# Shaping a minibinder for a DUF386 protein

The target is a DUF386 domain-containing protein from Chloroflexota.

Target sequence: MILDRLENSARYEFLGKRFARAFELLKTGNLTAKEAGNYEVGGTKLYYMVQNYTTKPKEERRFESHRIYADIQVVFSGREAMGLTQVTGLEVQNPYDNAKDIMFFETPTDYTELKMVAGEFVVLFPEEAHMPQCQWDGPAQVSKIVFKVSLED

Starting minibinder: FAEIVRVLRELEQLEYLTRAELSLSLVANRAKQEIDATDDEGEKQRIYDEYMPEIRKAQAVVRAEQ

All structures and binding changes described here are computed predictions, not laboratory measurements.

## Helix 2 and the target's strands

The first candidate, Ser23Lys, is predicted to stabilize the complex. The serine, on the binder's helix 2, only grazes target Thr44, whereas lysine rests against that loop residue. Its longer side chain probably helps by spanning the gap, even though binder Leu22 loses touch with target Asn38. This candidate becomes the current lead.

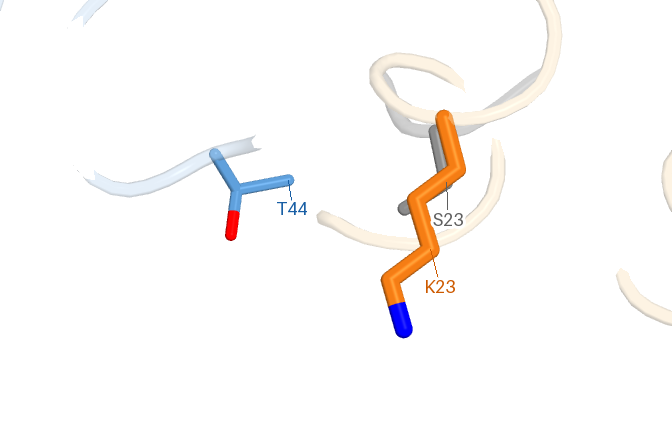
Ser23Lys beside target Thr44, with the old side chain in gray, the new one in orange and target residues in blue. Only one of the repeated predictions is pictured each time, with dashes for its possible hydrogen bonds; the description keeps to bonds found in a majority of the models.

Adding Ser25Tyr makes the design more likely to bind, by the model. Serine's hydrogen bond to target Asn38 gives way to a ring lying against Gly37 and Asn38. Glycine has no side chain, so it plausibly leaves room for a flat ring to settle on the strand. Elsewhere, binder Arg9 gains a salt bridge to target Glu35 and binder Leu26 reaches target Thr44, while binder Glu15 loses its bridge to target Arg61 and binder Tyr16 fits less closely against target Glu64. Tyr25 is carried forward with Lys23.

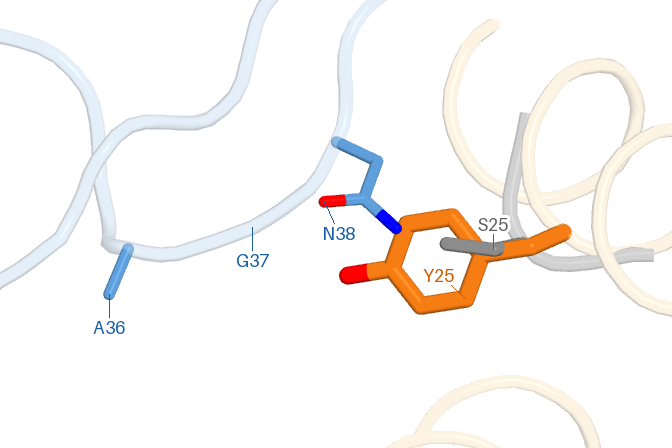
Ser25Tyr with target Ala36, Gly37 and Asn38.

Leu26Gln, in the same helix, is predicted to destabilize the complex severely. Leucine nestles among target Asn38, Tyr39, Glu40, Thr44 and Tyr47. Of these, glutamine keeps only Glu40, and it adds a hydrogen bond to the target's Gly43 backbone. Binder Arg19 also loses its bond to the backbone of target Asn98, although binder Glu15 and Tyr16 recover their earlier contacts. A polar amide seems a poor substitute for a well-fitted hydrophobic group, and the current lead stands.

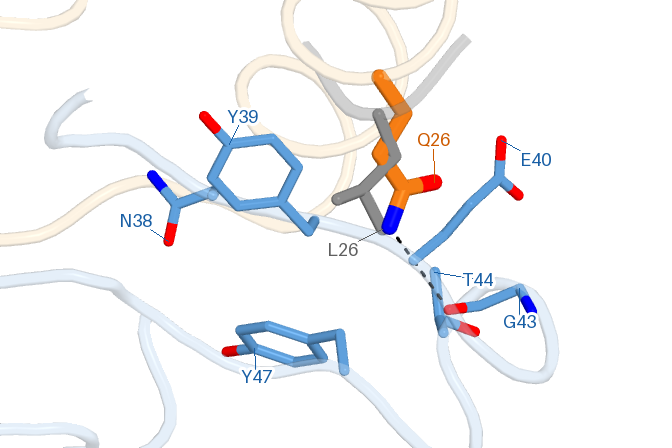
Leu26Gln with target Asn38, Tyr39, Glu40, Gly43, Thr44 and Tyr47.

With Leu26His, the model finds the design far less likely to bind. Histidine keeps leucine's target neighbours except Thr44 and even hydrogen-bonds to Asn38, while binder Arg9 loses its salt bridge. Filling the site is apparently not enough: a flat, polar ring differs from leucine in shape and costs more to strip of water. Leu26 stays.

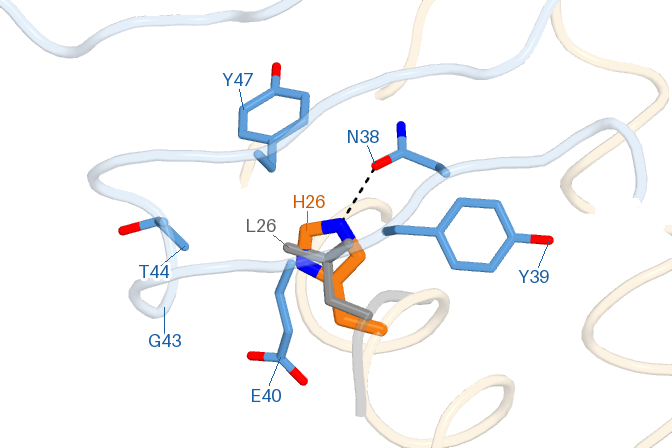
Leu26His with target Asn38, Tyr39, Glu40, Gly43, Thr44 and Tyr47.

## The binder's loop and the flanks of helix 2

Tyr16Phe leaves the predicted stability of the complex essentially unchanged. Removing the hydroxyl from this binder loop residue ends a hydrogen bond to target Glu64, but the ring still leans on target Ile102 and Phe104. The bond appears to add little, perhaps because water can serve both partners equally well. The current lead keeps its tyrosine.

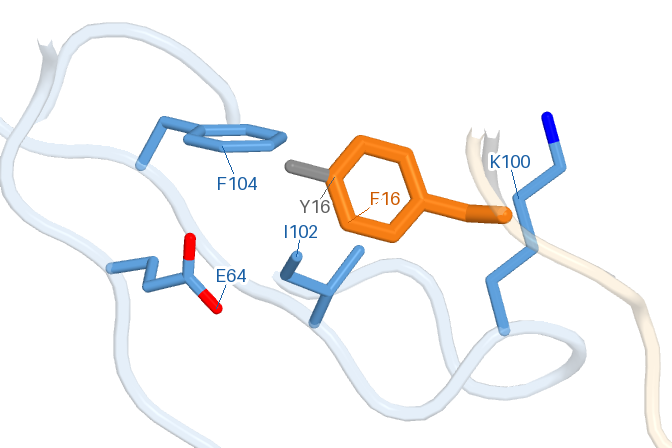
Tyr16Phe with target Glu64, Lys100, Ile102 and Phe104.

The Lys32Arg candidate is about as likely to bind as the current lead, by the model. Either positive side chain forms a salt bridge from helix 2 to target Glu35, though binder Arg9 now loses its own bridge to that glutamate. Arginine's broader charged group offers no evident advantage, and the replacement is not adopted.

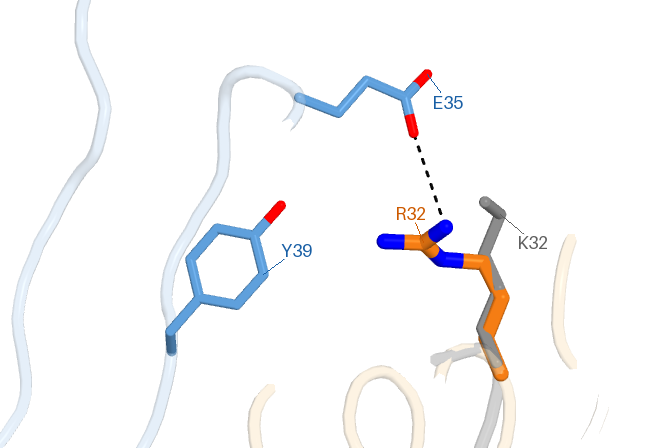
Lys32Arg with target Glu35 and Tyr39.

Tyr25Lys is predicted to destabilize the complex greatly. The tyrosine covers target Gly37 and Asn38, but with lysine the model cannot place the binder reliably, so no new contacts can be described. A flexible, charged chain may be ill suited to a patch that accepts a flat ring or a small, neutral serine. Tyr25 remains.

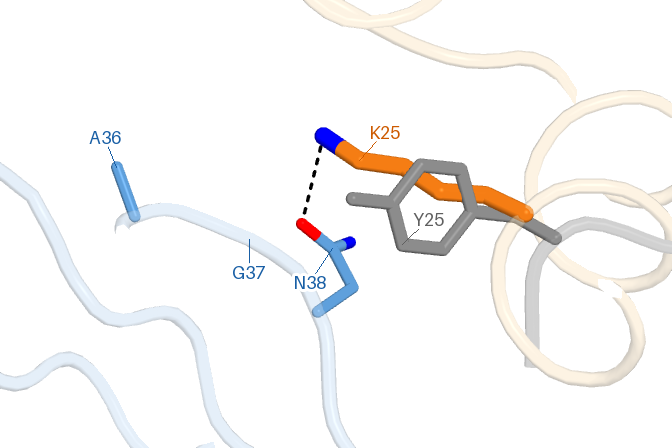
Tyr25Lys with target Ala36, Gly37 and Asn38.

Arg30Pro makes the design less likely to bind, by the model. Arginine forms a salt bridge with target Glu40, whereas proline makes no lasting contact with the target. The lost bridge need not be the cause: proline lacks the backbone NH needed for helical hydrogen bonding and may disturb helix 2, which carries much of the interface. The candidate is set aside.

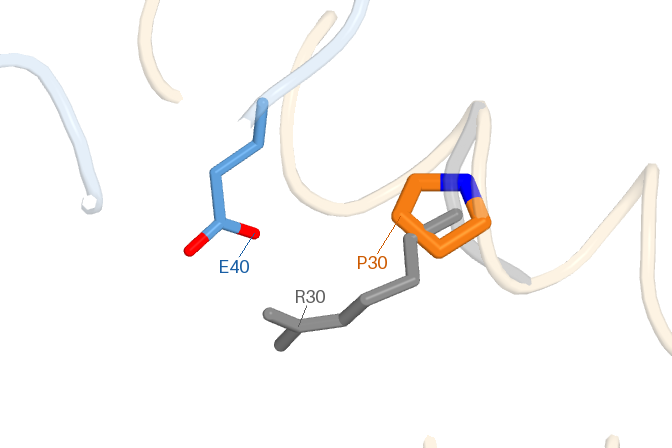
Arg30Pro with target Glu40.

Back in the binder's loop, Tyr16Val neither stabilizes nor destabilizes the predicted complex to any clear degree. Valine gives up target Glu64 and Phe104, keeps Ile102 and picks up Lys100. Together with the phenylalanine result, this suggests that modest nonpolar contact suffices here and a ring is optional. The current lead is unchanged.

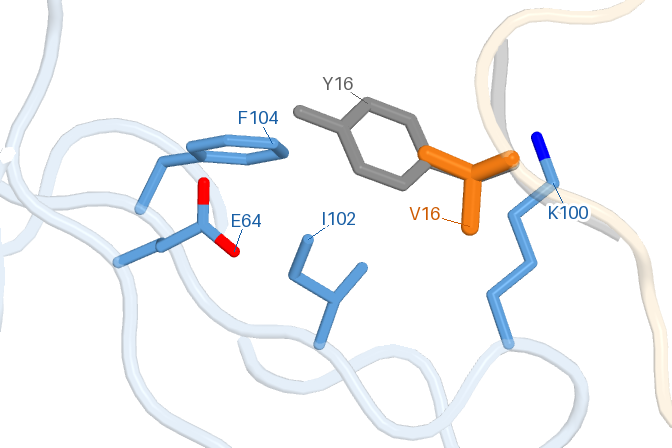
Tyr16Val with target Glu64, Lys100, Ile102 and Phe104.

## The contact with target Tyr47

Leu22Arg is predicted to destabilize the complex. The leucine, on helix 2, sits against target Tyr47. Arginine preserves that contact and adds hydrogen bonds to target Asn38 and Tyr47, but these may not repay the cost of confining a flexible, charged side chain and drawing it out of water. The replacement is dropped.

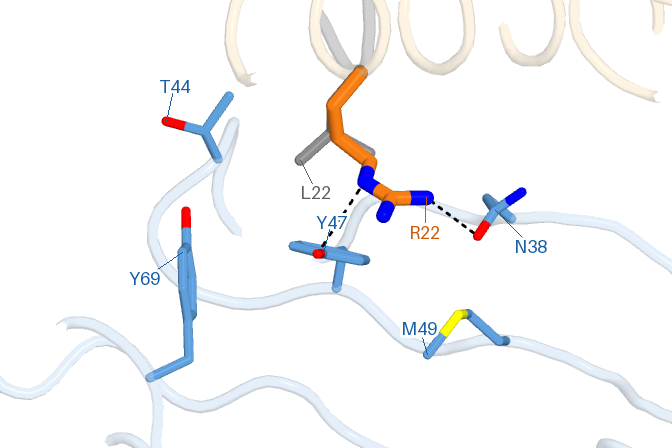
Leu22Arg with target Asn38, Thr44, Tyr47, Met49 and Tyr69.

Leu22Ile yields a design that is more likely to bind, by the model. Isoleucine meets the same target Tyr47, and the only other change is the loss of binder Tyr16's hydrogen bond to target Glu64. The contacts do not explain the gain, though branching closer to the backbone may give a snugger nonpolar fit. Ile22 joins Lys23 and Tyr25 in the current lead.

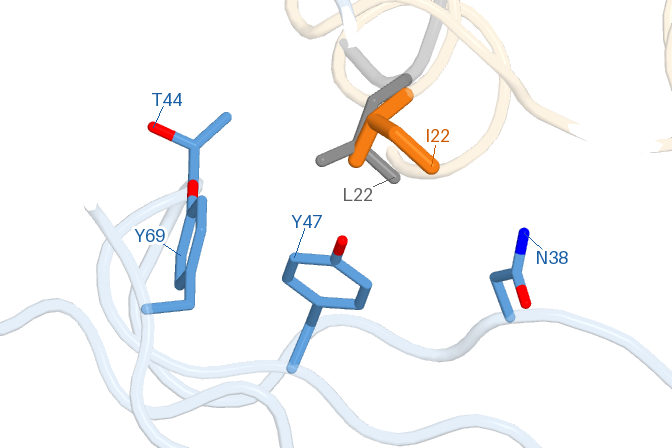
Leu22Ile with target Asn38, Thr44, Tyr47 and Tyr69.

## The rim and centre of the interface

Glu12Asp has no appreciable effect on the predicted stability of the complex. The glutamate, on the binder's helix 1, only brushes target Ala36, and the shorter aspartate has no persistent partner. Binder Arg9's bridge to target Glu35 also disappears, which suggests that neither contact matters much. Glu12 is retained.

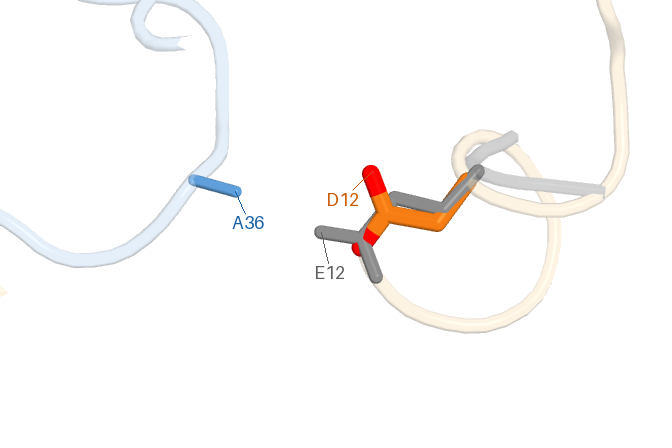
Glu12Asp with target Ala36.

By the model, Arg30Gln is roughly as likely to bind as the current lead. Like proline, glutamine forfeits the salt bridge to target Glu40 and makes no stable contact in its place, but it is comfortable in a helix. The comparison points to backbone disruption as the likelier reason for proline's penalty. With no gain predicted, Arg30 stays.

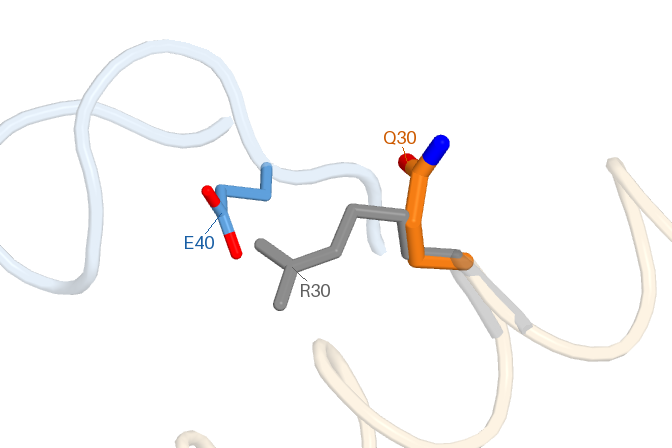
Arg30Gln with target Glu40.

Glu12Ser leaves the modelled likelihood of binding about where it was. The faint contact with target Ala36 goes, as does the bridge from binder Arg9 to target Glu35. Since a small, neutral residue does as well as either acid, negative charge seems unnecessary at this spot. The current lead carries on unaltered.

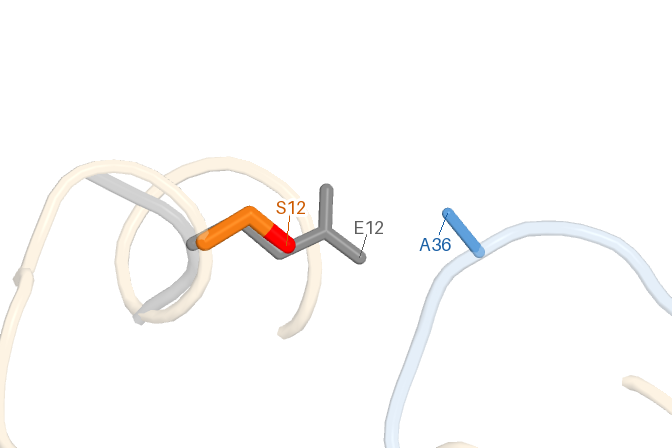
Glu12Ser with target Ala36.

The replacement Thr18Ala is predicted to destabilize the complex. Threonine, in the binder's loop, fits against target Ala99 and Lys100, while alanine reaches only Ala99. Binder Tyr16 regains its hydrogen bond and binder Arg9 loses its bridge, but both interactions have looked dispensable. The smaller contact between the loops is the more plausible cause, and Thr18 is kept.

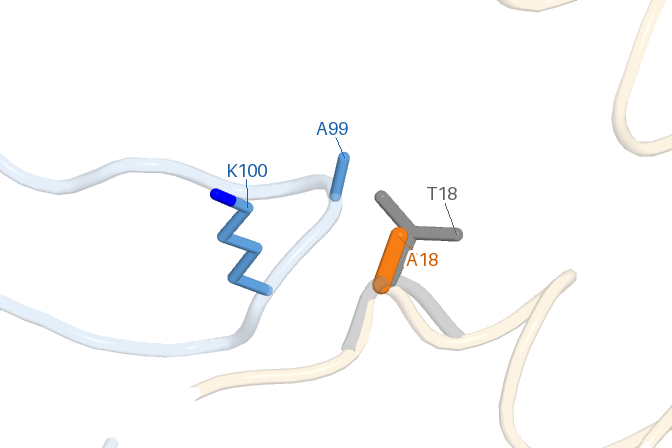
Thr18Ala with target Ala99 and Lys100.

A design carrying Glu12Tyr is much less likely to bind, by the model. Where glutamate skims target Ala36, tyrosine extends to hydrogen-bond with target Gln51. Binder Tyr16 recovers its bond to target Glu64, but binder Lys32 loses its salt bridge to target Glu35. Given that smaller residues are tolerated, the bulky ring may shift how the binder sits, although the contacts do not fully account for so large a drop. It is not taken forward.

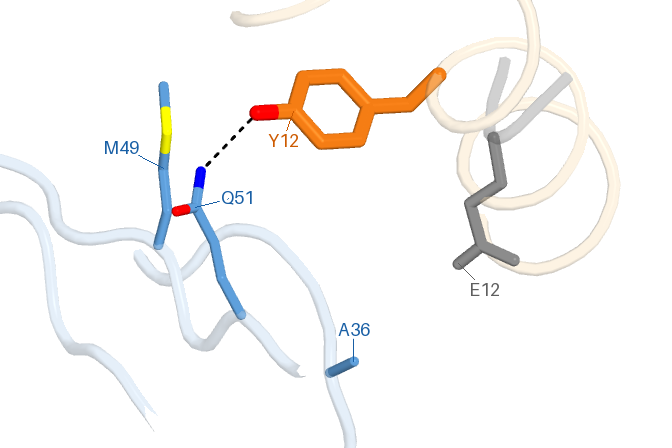
Glu12Tyr with target Ala36, Met49 and Gln51.

Leu26Asn is predicted to destabilize the complex sharply. The binder adopts a different pose, in which asparagine leaves leucine's site beside target Tyr39 and Tyr47 altogether. It lies instead against target Glu91 and Val92, hydrogen-bonding to the former and to the backbone of the latter. Asparagine is close to leucine in size, so polarity is the likely problem, in keeping with glutamine and histidine. Leu26 is retained.

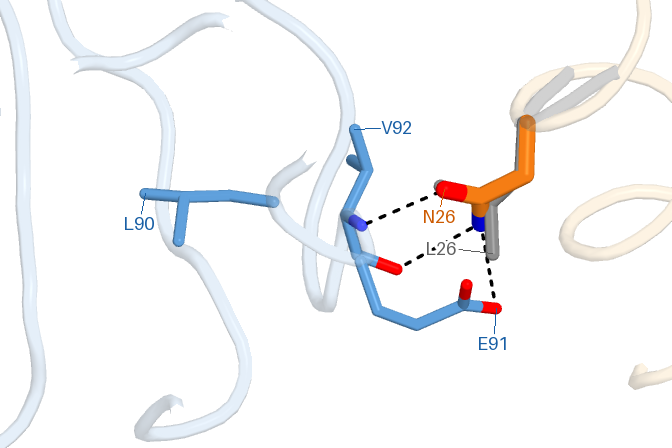
Leu26Asn with target Leu90, Glu91 and Val92, the old binder overlaid on the new pose.

## What the target asks of a binder

The best design combines Leu22Ile, Ser23Lys and Ser25Tyr. It is far more likely to bind than the starting design, by the model, and its interface is predicted with confidence.

Final sequence: FAEIVRVLRELEQLEYLTRAEIKLYLVANRAKQEIDATDDEGEKQRIYDEYMPEIRKAQAVVRAEQ

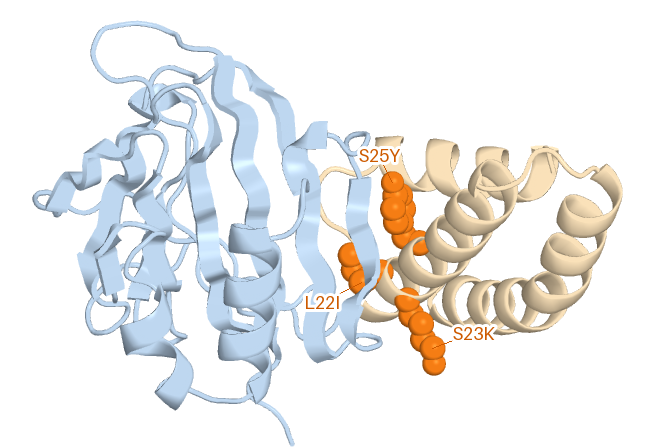
The whole final complex, with the target in pale blue, the binder in pale orange and the side chains that differ from the start as orange spheres.

The predictions favor a helix that presents well-fitted nonpolar surfaces to the target's strands. Binder position 26 wants leucine over any polar residue tried, position 25 an aromatic ring over target Gly37 and Asn38, and position 22 isoleucine against target Tyr47. Facing the target's loops, a long lysine at binder position 23 reaches Thr44, and threonine at 18 meets Ala99 and Lys100. Binder Arg19 and Asn29 hydrogen-bond to the target's backbone, though neither is tested by replacement.

The rim is more forgiving in these models. Binder position 16 accepts tyrosine, phenylalanine or valine, 32 takes lysine or arginine, 30 can do without its salt bridge, and 12 tolerates an acid or serine.

The predictions argue against polar side chains at binder position 26, positive charge at 22 or 25, proline at 30, a bulky ring at 12 and trimming 18 to alanine. Above all, they favor preserving a close nonpolar fit at the centre over trading it for new hydrogen bonds.